# A nanobody against a Chloroflexota virulence factor domain

The target was a virulence factor domain-containing protein from Chloroflexota.

Target sequence: MTVGIEPEVNQETMARYQILYWEHIPIGVKATDVNGTVRENLPARFQEAVERASMRAGQTSAAAYTSMFKWGPEHEREGSAREVASAVVRELDETWNEEEALALYERGELDF

Starting nanobody, numbered sequentially along the chain: EVKLVESGGGLVQPGGSLRLSCAASGFTSSIYVMGWYRQTPGKQRDLVADILSMGATSYGDSVKGRFTISRDNTKNTVYLQMNSLKPEDTAVYYCARVEVTLDGIYDYWGQGTQVTVSS

All structures and binding effects here were computed, and would need experiments to confirm them.

## CDR2 beside target Tyr65, CDR3 along the target's strands

In trial 1, the predicted effect of L52V and S53N on binding was negligible, so the starting design stayed the running best. In the binder's CDR2 loop, Val52 kept leucine's contact with target Tyr65, while Asn53, like the serine, only grazed the surface. Nearby binder residues gained contacts with target Thr60, Ser61 and Ala62, but binder Ile31 lost Tyr65, perhaps an even exchange.

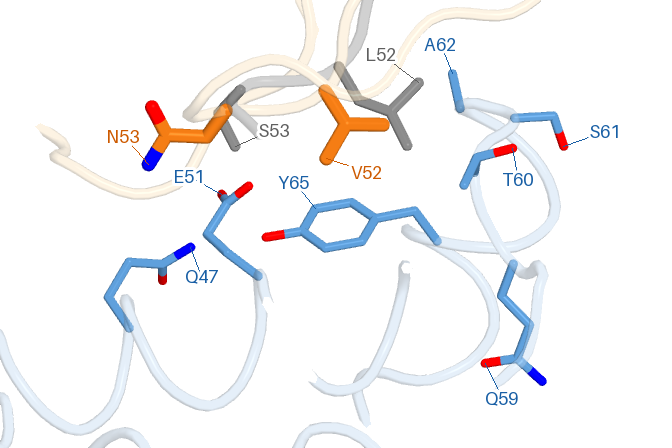
L52V and S53N, with old side chains gray, new ones orange and target residues, including Gln47, Glu51 and Tyr65, blue. Only one of the repeated predictions is pictured each time, with dashes for its possible hydrogen bonds; only those that persist from model to model count as bonds in the text.

Trial 2, L52Y and L102K, was predicted to reduce affinity greatly compared with the running best. In CDR3, Leu102 had nestled among target Leu20, Gly28, Arg39, Glu40 and Asn41, with a backbone hydrogen bond to Arg39. Lysine might have been repelled by that arginine, or tyrosine might have crowded target Tyr65, but the variant could not be placed reliably.

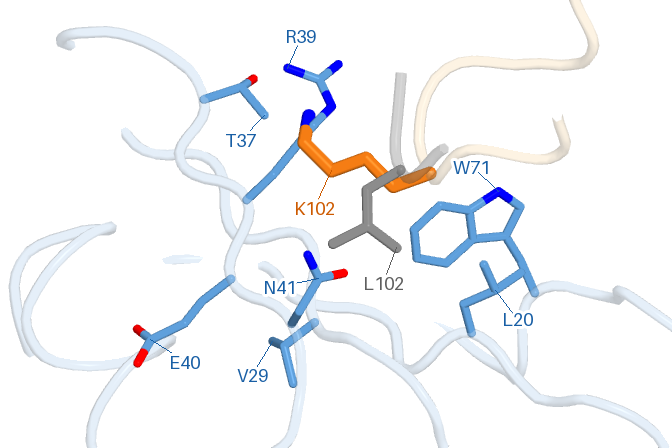
L102K, laid onto the earlier design's pose, near target Leu20, Arg39 and Trp71.

With L52A and S53H in trial 3, predicted binding suffered badly. Alanine removed most of the side chain that had met target Tyr65, and histidine put a ring where serine had skimmed target Glu51 and Tyr65. Without a dependable structure, lost packing and added bulk both remained possible causes.

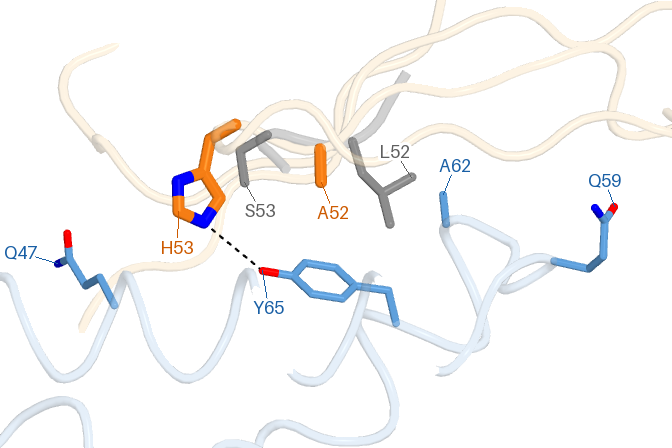
L52A and S53H beside target Gln47, Ala62 and Tyr65.

In trial 4, the effect of V100I and L102G was a steep fall in predicted binding. Binder Val100 had rested against target Phe69, and isoleucine enlarged it only modestly. Glycine removed the whole side chain that Leu102 had laid against the target's strands. That seemed the likelier cost, although the changes were not separated and the new contacts were uncertain.

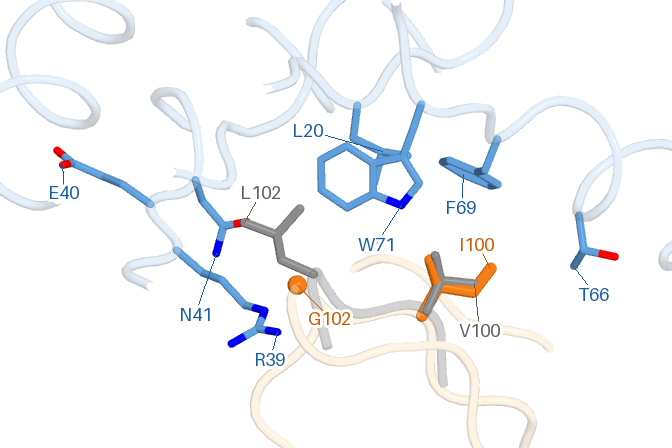
V100I and L102G, laid onto the earlier design's pose, near target Leu20, Arg39 and Phe69.

## CDR1 and its neighboring loops

Trial 5, I31E and L102I, was predicted to bind far more weakly than the running best, and gave no trustworthy complex. In CDR1, Ile31 had touched target Ile27, Gln47, Tyr65 and Phe69, a mostly nonpolar patch where burying a charge would probably be costly. Isoleucine at binder position 102 stayed hydrophobic but branched closer to the backbone, which might also have mattered.

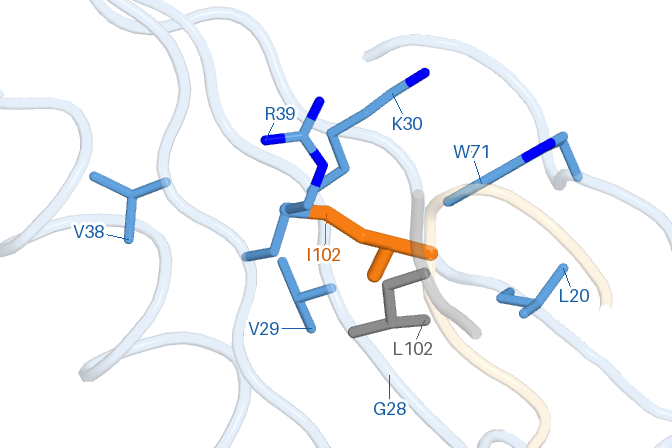
L102I among target Leu20, Gly28, Arg39 and Trp71.

With V33D and D103N in trial 6, computed binding suffered severely. Binder Val33 had lain against target Ala62 and Tyr65, and binder Asp103 had formed a salt bridge with target Arg39. The variant's position was unresolved, but it plausibly paid both for adding charge at a nonpolar contact and for removing charge from an ion pair.

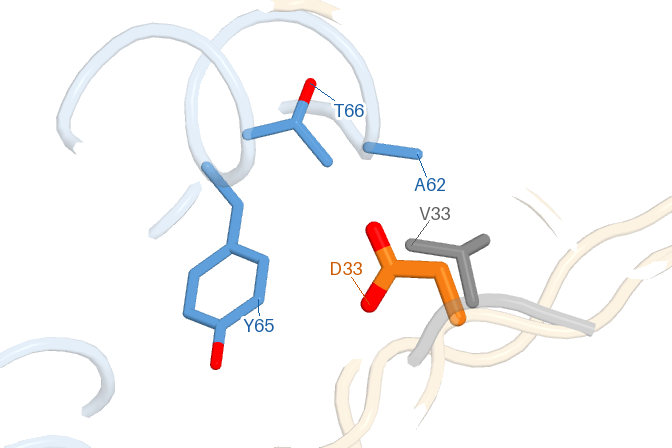
V33D, laid onto the earlier design's pose, beside target Ala62, Tyr65 and Thr66.

In trial 7, the predicted effect of M54T and I105D was weaker target engagement. Binder Met54 had leaned on Glu51 in a target helix, whereas binder Ile105 had only brushed target Thr66. Threonine might have been too short to replace methionine, though no reliable structure showed this or excluded a cost from the aspartate.

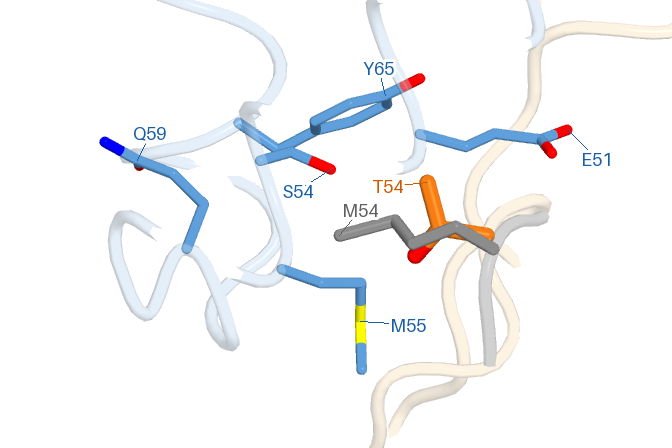
M54T near target Glu51, Met55 and Tyr65.

Trial 8, L52V and D103E, was predicted to reduce affinity relative to the running best. Both changes were conservative, shortening the hydrophobic side chain at target Tyr65 and lengthening the acid at target Arg39. The new arrangement was uncertain, and the old contacts did not explain the loss.

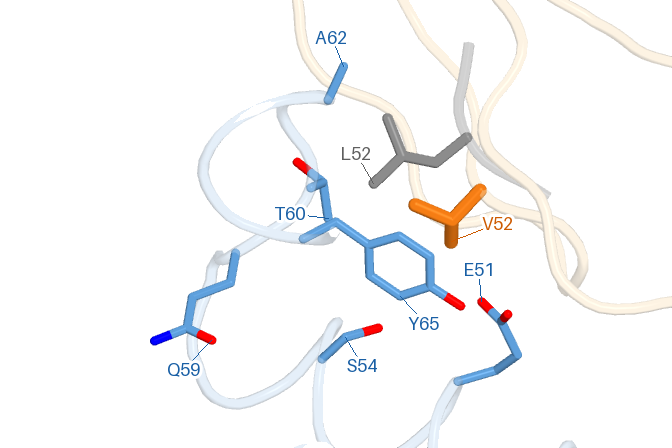
L52V near target Glu51, Thr60 and Tyr65.

With S53G and L102P in trial 9, modelled binding suffered, and the starting design remained the running best. Binder Ser53 had made little contact, but glycine could have loosened CDR2. Proline restricts the backbone and lacks an amide hydrogen, so it might have disturbed Leu102's hydrogen bond to target Arg39. The complex was too uncertain to check either idea.

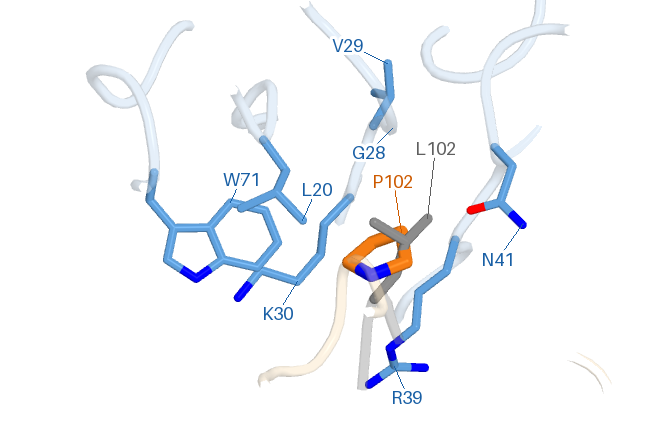
L102P beside target Leu20, Arg39 and Asn41.

## Around target Thr60, Thr66 and Arg39

In trial 10, the predicted effect of D50S and D103E was improved binding, and both were carried into a new running best. Binder Asp50 had scarcely reached target Ala62, whereas Ser50 hydrogen-bonded to the backbone of Thr60 in a target loop. Binder Thr57 gained a backbone hydrogen bond to Thr60, binder Ser58 settled against that same residue, and binder Val98 met target Thr66. Glu103 kept the salt bridge to target Arg39. A small, neutral serine plausibly let CDR2 approach the loop more closely. D103E had also appeared in the weaker variant of trial 8, which pointed toward D50S, but neither was tested alone.

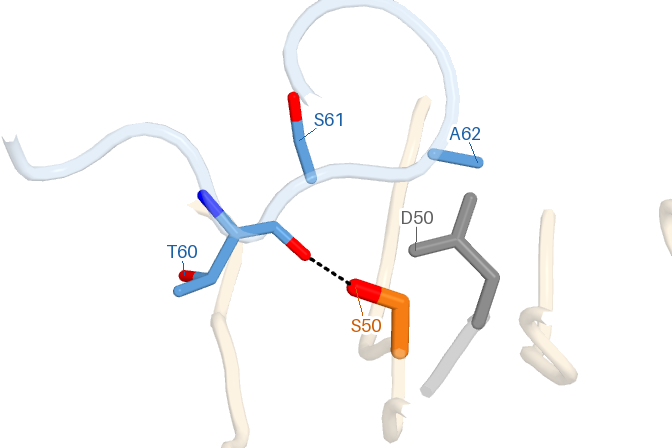
D50S beside target Thr60, Ser61 and Ala62.

Trial 11, V98F and I105R, was predicted to leave affinity about the same, and was not carried forward. In CDR3, Phe98 touched target Ala62 where valine had touched Thr66, and binder Val100 picked up Thr66. Arg105 hydrogen-bonded to the backbone of target Thr66 and Phe69, which isoleucine had hardly reached. The cost of ordering and desolvating an arginine might have offset those bonds.

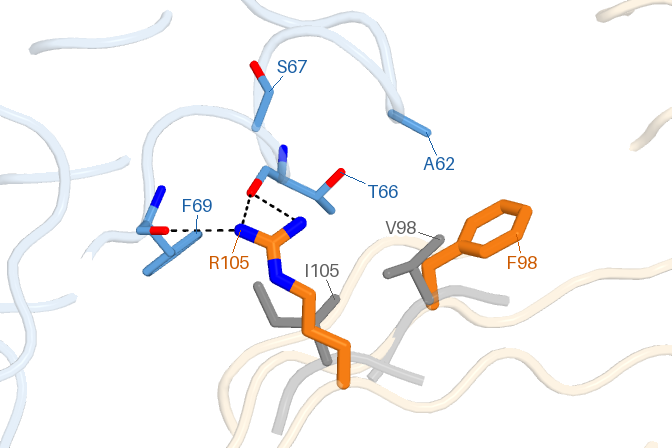
V98F and I105R near target Ala62, Thr66 and Phe69.

With V100M and E103Q in trial 12, predicted binding declined. Binder Met100 kept target Phe69 and also reached Tyr65, while binder Gln103 still lay against target Arg39 but made no salt bridge. Hydrogen bonds from binder Ser53 and Met54 to target Glu51, and from binder Thr57 to target Thr60, also disappeared. The extra packing apparently could not repay these polar losses.

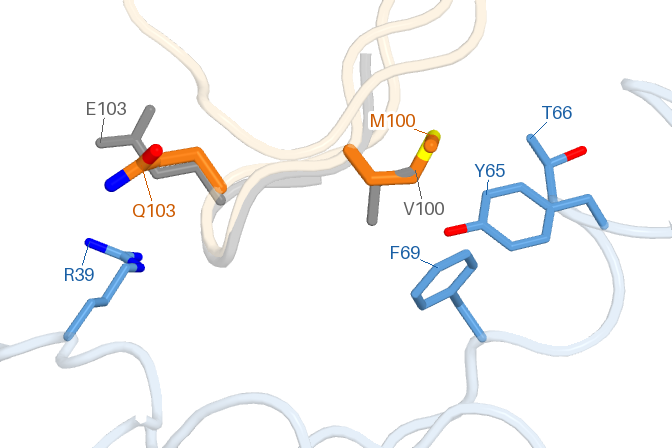
V100M and E103Q with target Arg39, Tyr65 and Phe69.

## The target helix from Gln47 to Met55 and the adjoining loop

In trial 13, the effect of S53A and M54L was stronger predicted binding, and the pair joined the running best. Binder Ala53 gave up serine's side-chain hydrogen bond to target Glu51 but kept the backbone one. Binder Leu54 retained methionine's contacts with target Glu48 and Glu51, including its backbone hydrogen bond to Glu51, and added Gln47. Leucine perhaps fitted the helix more snugly, and the serine hydroxyl seemed dispensable here, though the gain belonged to the pair.

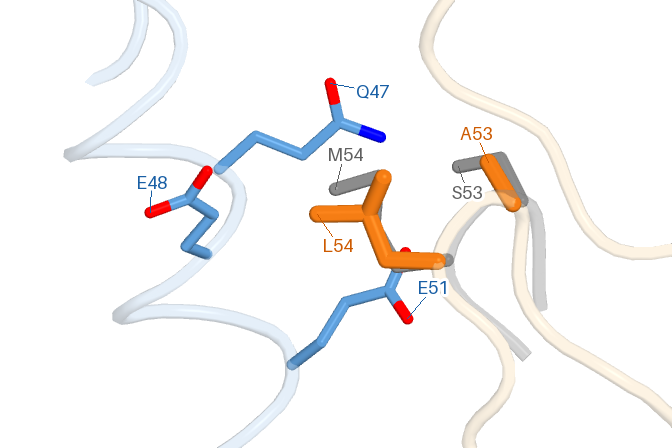
S53A and M54L beside target Gln47, Glu48 and Glu51.

Trial 14, L52W and I105T, was predicted to lower affinity compared with that new running best. Binder Leu52 by then touched target Glu51, Thr60 and Tyr65. Tryptophan kept these and added Met55 and Ser61, while binder Thr105 made fuller contact with target Thr66 than isoleucine had. However, binder Thr57 lost its backbone hydrogen bond to Thr60, suggesting that the large ring had nudged CDR2 out of position.

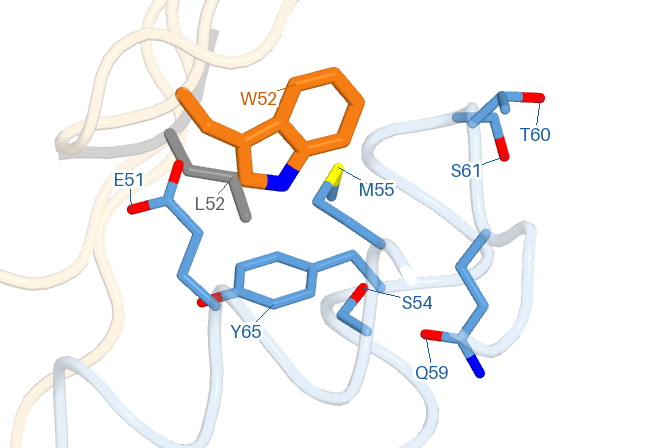
L52W among target Glu51, Met55, Thr60 and Tyr65.

With S30E and S50R in trial 15, expected binding suffered heavily. Binder Ser30 had made a backbone hydrogen bond to target Gln47, which Glu30 only grazed. Binder Arg50 lay against target Ser61 instead of bonding to Thr60, and binder Thr57 again lost its bond to Thr60. Arginine was probably too large for serine's niche, though the CDR1 change could have contributed too.

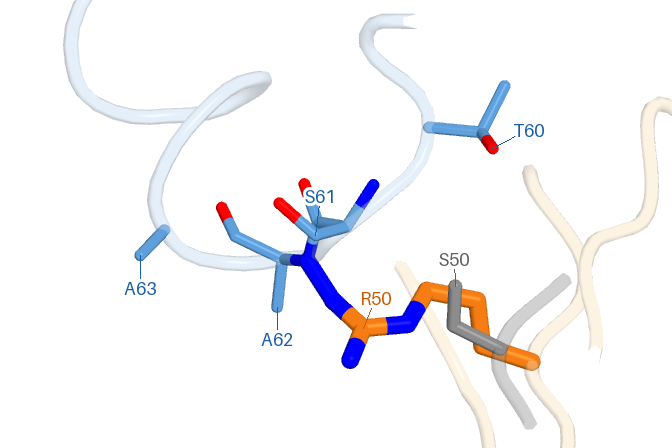
S50R beside target Thr60, Ser61 and Ala62.

In trial 16, the predicted effect of I31E and G55Q was far weaker engagement, with no credible placement on the target. In the running best, binder Ile31 had rested on target Gln47, and binder Gly55 had just skimmed target Glu51. Both variants containing I31E fared very poorly, which cast suspicion on the glutamate, but replacing glycine could also have strained CDR2.

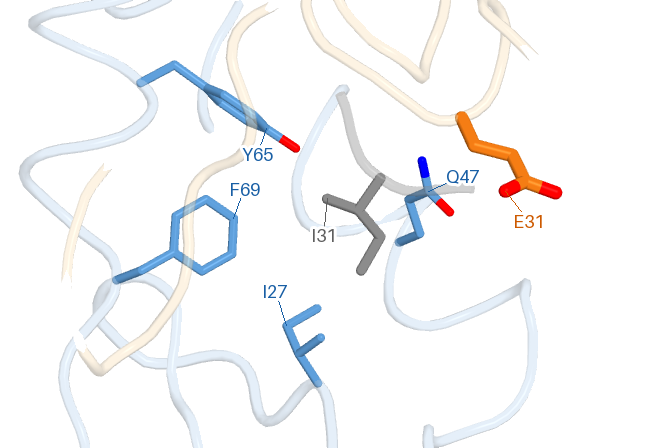
I31E, laid onto the earlier design's pose, near target Ile27, Gln47, Tyr65 and Phe69.

## The whole interface

The best design overall came from trial 13 and carried D50S, S53A, M54L and D103E. It was predicted to bind far better than the starting design, with moderate confidence in its modelled interface.

Final nanobody: EVKLVESGGGLVQPGGSLRLSCAASGFTSSIYVMGWYRQTPGKQRDLVASILALGATSYGDSVKGRFTISRDNTKNTVYLQMNSLKPEDTAVYYCARVEVTLEGIYDYWGQGTQVTVSS

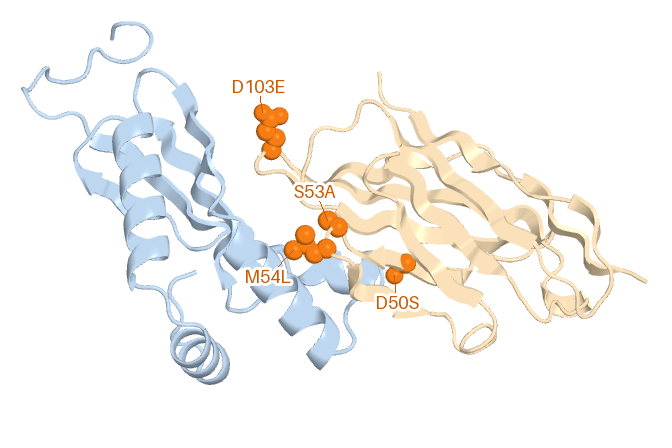
The final complex, with the target pale blue, the binder pale orange and side chains that differ from the start as orange spheres.

The predictions favored a CDR2 that sat close to the target's helix and loop. This meant a small hydrogen-bonding serine at binder position 50, leucines at 52 and 54, and a small residue at 53, with backbone hydrogen bonds to target Glu51 and Thr60 intact. In CDR3, they favored Leu102 against the target's strands, an acid at 103 for target Arg39, and modest hydrophobic bulk at 100 against target Phe69. In CDR1, they favored keeping Ser30 and Ile31 by target Gln47, and Val33 on target Ala62 and Tyr65.

Because the changes came in pairs, the warnings remained inferences. The predictions disfavored acids at binder positions 30, 31 and 33, arginine at 50, aromatic rings or alanine at 52, a neutral amide at 103, and every tested replacement of Leu102. Added contacts brought no predicted gain in variants that lost the hydrogen bond between binder Thr57 and target Thr60.